Q: What is the target, and where does the binder sit?

A: It is a glutaredoxin family protein from Gracilibacillus thailandensis, possibly just one domain of it. The binder, a nanobody, sits on a patch formed mainly by loops and helices. Structures and binding outcomes alike are computed here, not measured.

Q: Here is the target: MKGENVMKQVILYSSDHCIFCVKMKEWLKQNQISYIDKNLKKREYSQELKQYNAVGIPFILIIDNKTNDKKIVQGFQPDLVKKYLND

And the starting nanobody, numbered sequentially rather than by an antibody scheme: QVQLQESGGGLVQAGGSLRLSCAASGNISDFFAMGWYRQAPGKEREFVASITIFGRTDYADSVKGRFTISRDNAKNTVYLQMNSLKPEDTAVYYCAVAGGMFGRSESLYDYWGQGTQVTVSS

What does G100D do in the nanobody's CDR3?

A: It is predicted to be helpful and becomes the running best. Asp100 keeps the glycine's backbone hydrogen bond with target Ile57 and also rests against that residue, which may explain the gain. Elsewhere, binder Phe54 reaches target Ala54, while binder Asp30 loses its hydrogen bond to target His17 and binder Met101 leaves target Gly56.

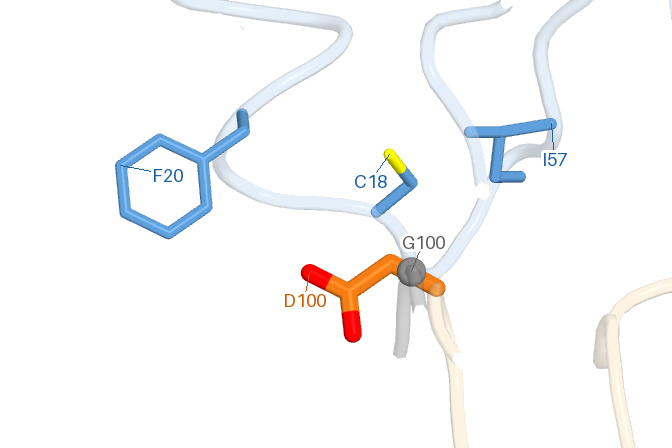
G100D near target Cys18, Phe20 and Ile57, with the old side chain gray, the new one orange and target residues blue. These views use one predicted model apiece and draw its polar contacts as dashes; only those that persist from model to model count as bonds in the text.

Q: What about D30L, in CDR1?

A: This variant is predicted to bind more weakly. Asp30 lies against target His17 and makes a backbone hydrogen bond to target Ser15, but sits near the similarly charged target Asp16. Leucine removes that charge, yet the variant cannot be placed reliably, suggesting that this polar patch suits a greasy side chain poorly.

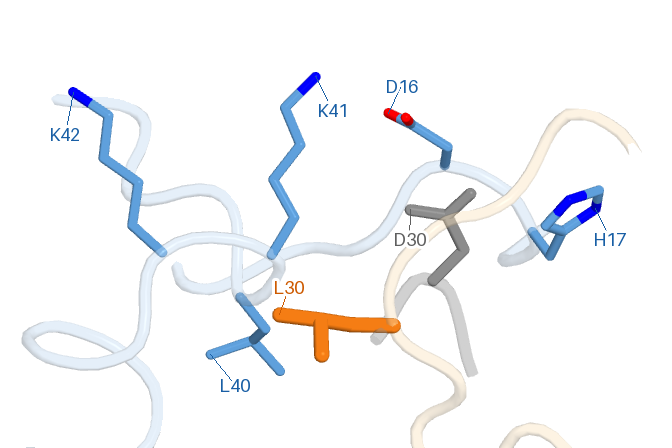
D30L laid onto the earlier pose, beside target Asp16, His17, Leu40 and Lys41.

Q: And R56K, in CDR2?

A: The change is predicted to be harmless, with no real gain, so Arg56 stays. Arginine hydrogen-bonds to the backbone of target Asn53; lysine also bonds to that residue and leans against it. Either long, positive side chain seems to serve.

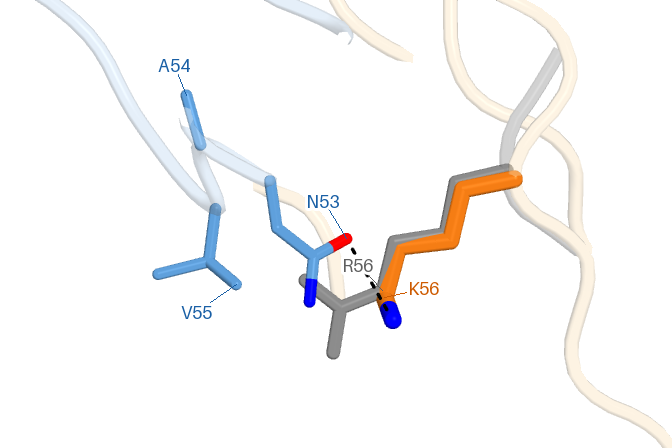
R56K beside target Asn53, Ala54 and Val55.

Q: How does F31Q fare in CDR1?

A: It is expected to reduce affinity sharply. Phe31 lies against target His17, and with glutamine the binder has no dependable placement. A flexible amide probably cannot replace the broad, flat surface that phenylalanine offers the histidine ring.

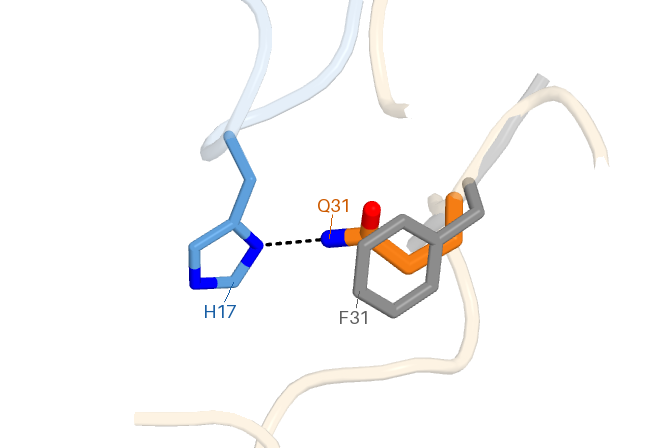
F31Q beside target His17.

Q: What happens with I53R, in CDR2?

A: Weaker binding is predicted. Ile53 nestles against target Leu40 and Ser46, whereas the arginine variant's position is uncertain. A long, charged side chain is plausibly a poor substitute for a compact hydrophobic one beside leucine.

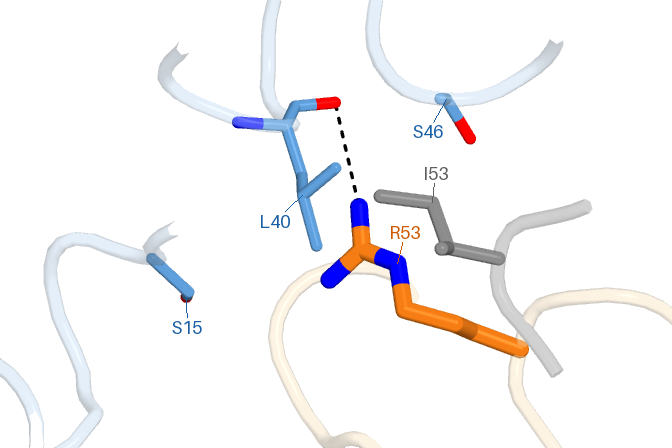
I53R near target Ser15, Leu40 and Ser46.

Q: And F32L, in CDR1?

A: That is predicted to be harmful. Phe32 spans the target loop of Ala54, Val55, Gly56 and Ile57, while leucine reaches only Gly56. Binder Asn27 gains a backbone hydrogen bond to target His17, and binder Asp30 shifts from His17 toward Ser15, but this apparently does not make up for the lost coverage.

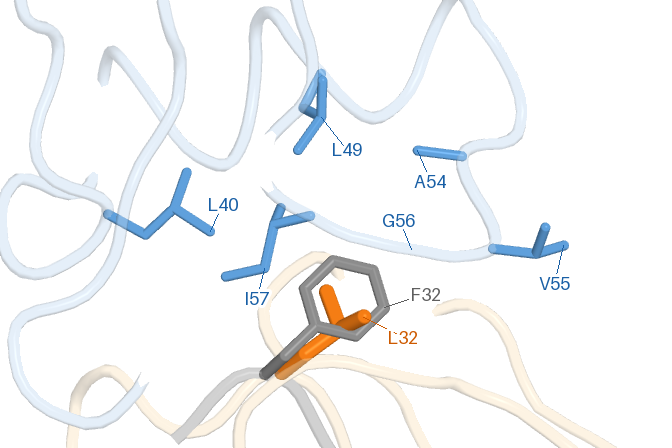
F32L beside target Ala54, Val55, Gly56 and Ile57.

Q: What does F54Q do in CDR2?

A: It is expected to reduce affinity. Phe54 covers target Leu49, Lys50 and Ala54, and glutamine leaves the docking unresolved. The ring probably matters because it meets a broad nonpolar surface, which can include the carbon stem of lysine.

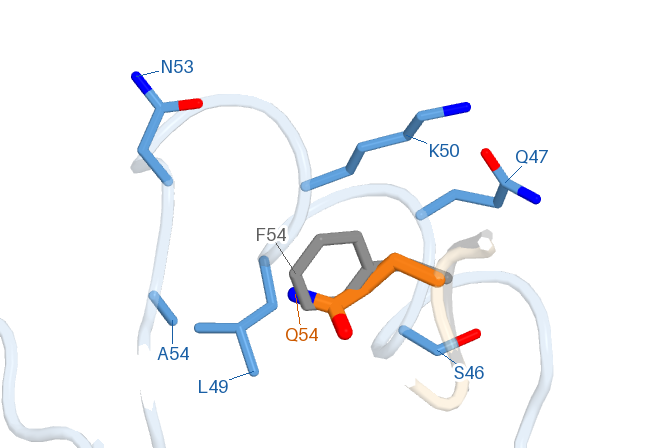
F54Q near target Leu49, Lys50 and Ala54.

Q: How about F32N?

A: Much weaker binding is predicted. The phenylalanine's contact with the target loop from Ala54 to Ile57 gives way to no trustworthy arrangement. Asparagine is both smaller and polar, which may be why it fares worse than leucine.

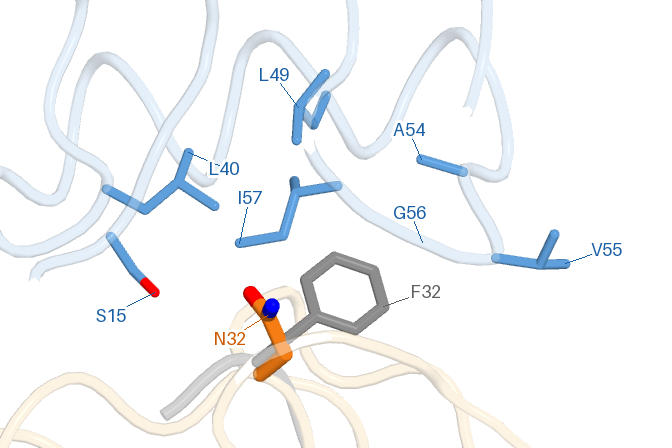
F32N laid onto the earlier pose, beside target Ala54, Val55, Gly56 and Ile57.

Q: What comes of D100I?

A: It is predicted to be very harmful. Asp100 touches target Ile57 and shares a backbone hydrogen bond with it, but the isoleucine variant finds no convincing fit. Since glycine and aspartate both allow that bond, branching right next to the backbone may be the obstacle.

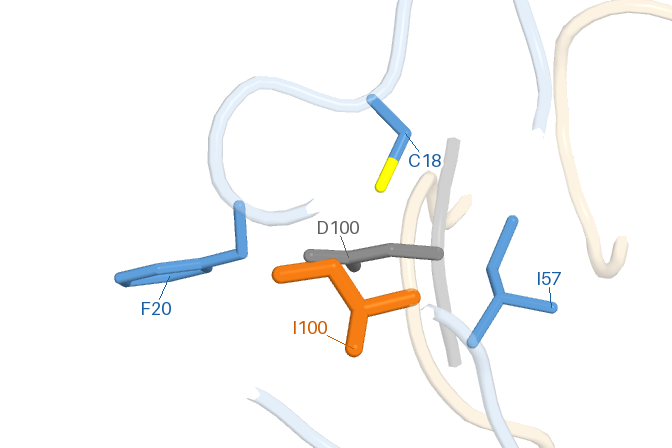
D100I near target Cys18, Phe20 and Ile57.

Q: And R56Q?

A: The variant is predicted to bind more weakly. Arg56 reaches the backbone of target Asn53, while with glutamine the complex is poorly defined. Glutamine can donate hydrogen bonds too, so the tolerance of lysine suggests that length or positive charge matters.

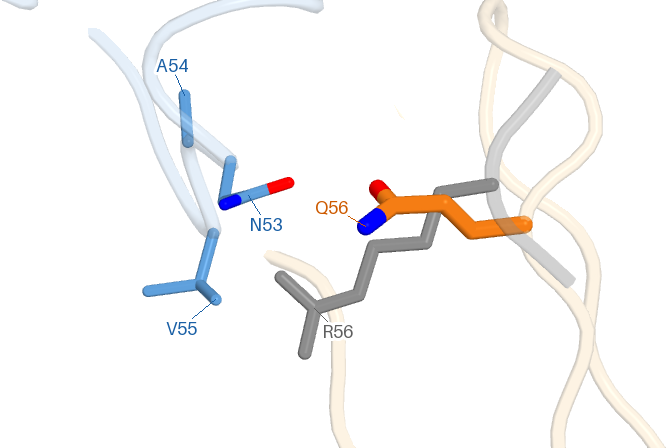
R56Q beside target Asn53, Ala54 and Val55.

Q: What about F32H?

A: A large reduction in affinity is expected. Histidine keeps an aromatic ring, but a smaller, more polar one, and no reliable binding mode emerges. Together with leucine and asparagine, this suggests that the target's Ala54 to Ile57 loop wants both breadth and hydrophobicity.

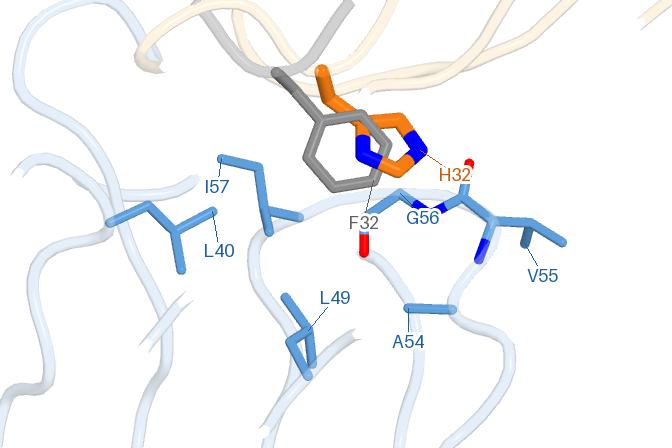
F32H beside target Ala54, Val55, Gly56 and Ile57.

Q: How does S29G fare in CDR1?

A: It is expected to enhance affinity and joins G100D in the running best. Ser29 only grazes target Leu40 and Lys41, whereas Gly29 makes a backbone hydrogen bond to target His17. Binder Asp30 also moves away from His17 and the like charge of target Asp16. Glycine's flexibility may let the loop settle more comfortably.

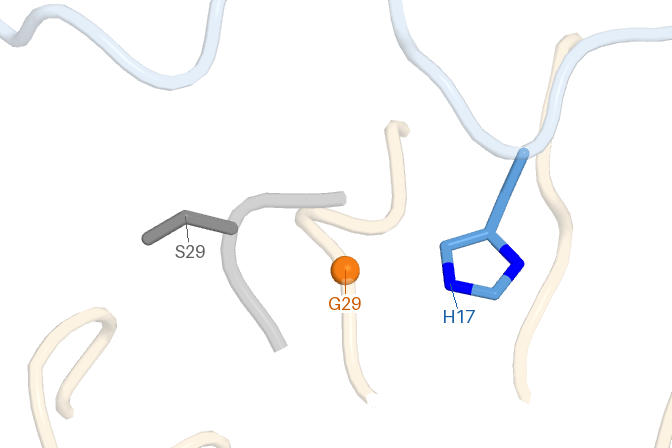
S29G beside target His17, with the old binder laid onto the new pose.

Q: And F54Y?

A: This variant is predicted to bind much more tightly and becomes the running best. Tyrosine keeps the phenylalanine's contacts with target Leu49, Lys50, Asn53 and Ala54, extends to Gln47, and hydrogen-bonds to the backbone of Ala54. Its hydroxyl likely adds a polar anchor without sacrificing the ring. Meanwhile, binder Asp30 regains its hydrogen bond to target His17, though it again lies near Asp16.

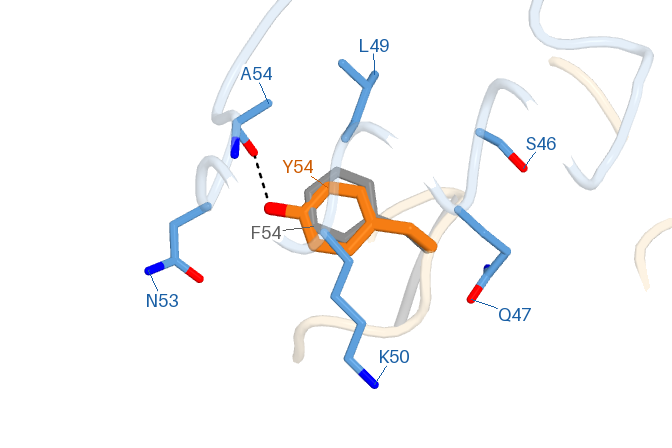
F54Y among target Gln47, Leu49, Lys50, Asn53 and Ala54.

Q: What does Y54L do?

A: It is predicted to be strongly harmful. Leucine touches target Ser46, Leu49 and Lys50, but gives up Gln47, Asn53 and Ala54, including the hydrogen bond. Binder Asn27 and Asp30 also lose their bonds to target His17, and Asp30 draws away from Asp16. Hydrophobicity alone seems insufficient here.

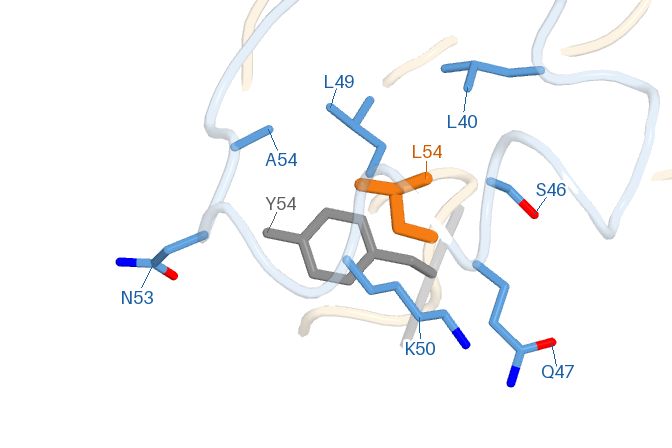
Y54L near target Ser46, Leu49, Lys50 and Ala54.

Q: And Y54M?

A: Affinity is expected to fall steeply. Methionine retains only target Lys50 and Ala54, without the hydrogen bond. Other contacts go too: binder Phe32 with target Ala54, Arg56 with target Asn53, and Asp100 with target Cys18. A flexible chain apparently cannot brace the interface as a rigid ring does.

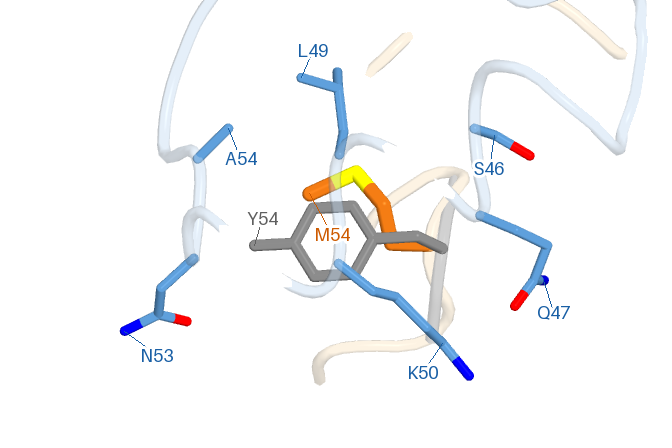
Y54M near target Leu49, Lys50, Asn53 and Ala54.

Q: What happens with T52H, in CDR2?

A: Far weaker binding is predicted. Thr52 has no lasting contact with the target, yet histidine leaves the binder without a credible placement. The contacts do not explain this; the larger ring might crowd its neighbors or reshape the loop.

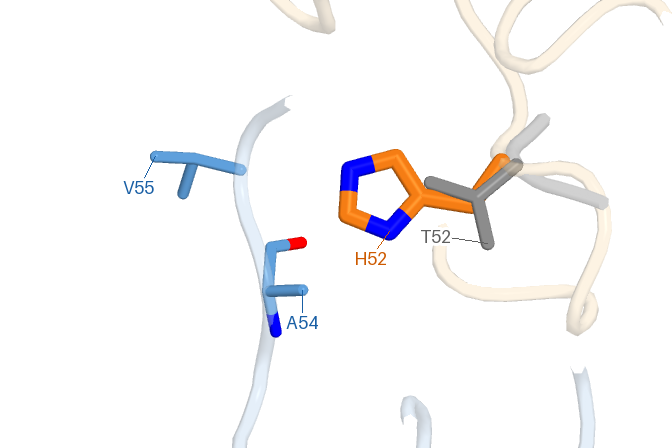
T52H near target Ala54 and Val55.

Q: How about D30E?

A: The change is predicted to be harmful. Glutamate keeps the backbone hydrogen bond to target Ser15 and the contact with Lys41, and escapes the nearby charge of Asp16, but loses the hydrogen bond to His17. Binder Gly29 bonds to His17 through its backbone, apparently without compensating. As leucine also fares poorly, aspartate's short, polar shape seems to suit this spot.

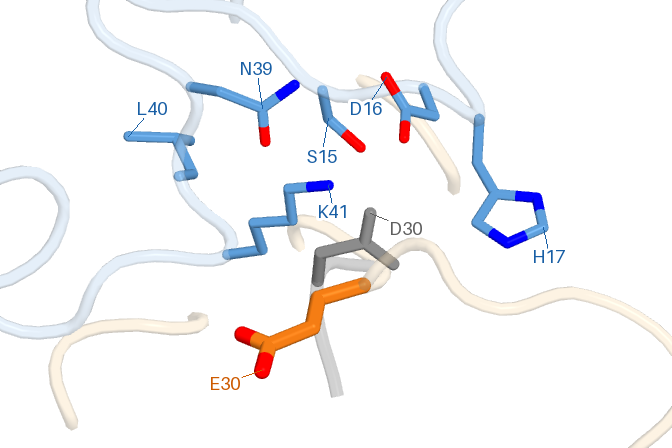
D30E near target Ser15, Asp16, His17 and Lys41.

Q: And I53W?

A: It is expected to reduce affinity greatly. Isoleucine touches target Leu40 and Ser46, while tryptophan keeps only Ser46, and neighboring binder Tyr54 loses target Leu49. Like arginine, tryptophan may simply be too large here.

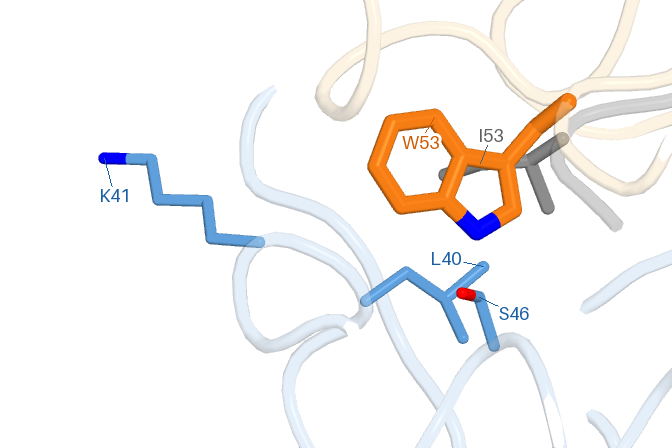
I53W near target Leu40, Lys41 and Ser46.

Q: Which design is best overall?

A: The one carrying G100D, S29G and F54Y. It has a confidently modelled interface and is predicted to bind much more tightly than the starting nanobody.

Its sequence is: QVQLQESGGGLVQAGGSLRLSCAASGNIGDFFAMGWYRQAPGKEREFVASITIYGRTDYADSVKGRFTISRDNAKNTVYLQMNSLKPEDTAVYYCAVAGDMFGRSESLYDYWGQGTQVTVSS

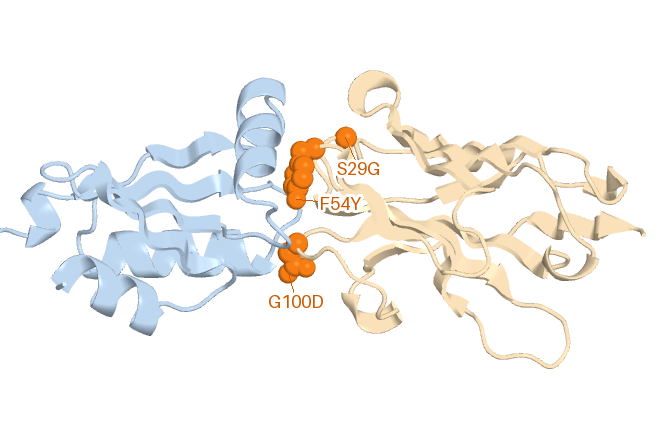
The final complex, with the target pale blue, the binder pale orange and side chains that differ from the start as orange spheres.

Q: What does this target want from a binder?

A: The predictions favor aromatic rings at binder positions 31, 32 and 54: phenylalanine against target His17, phenylalanine across the Ala54 to Ile57 loop, and tyrosine over Leu49 and Lys50, bonding to the backbone of target Ala54.

Around these, they favor a compact hydrophobic residue at binder position 53 against target Leu40, and arginine or lysine at 56 reaching target Asn53. Glycine suits position 29, and aspartate suits 30 despite the nearby target Asp16. In CDR3, Asp100 and Phe102 make backbone hydrogen bonds with target Ile57 and Val55, respectively.

They disfavor trading those rings for aliphatic residues, amides or, at 32, histidine. Also best avoided are extra bulk at 52 or 53, leucine or glutamate at 30, glutamine at 56 and isoleucine at 100.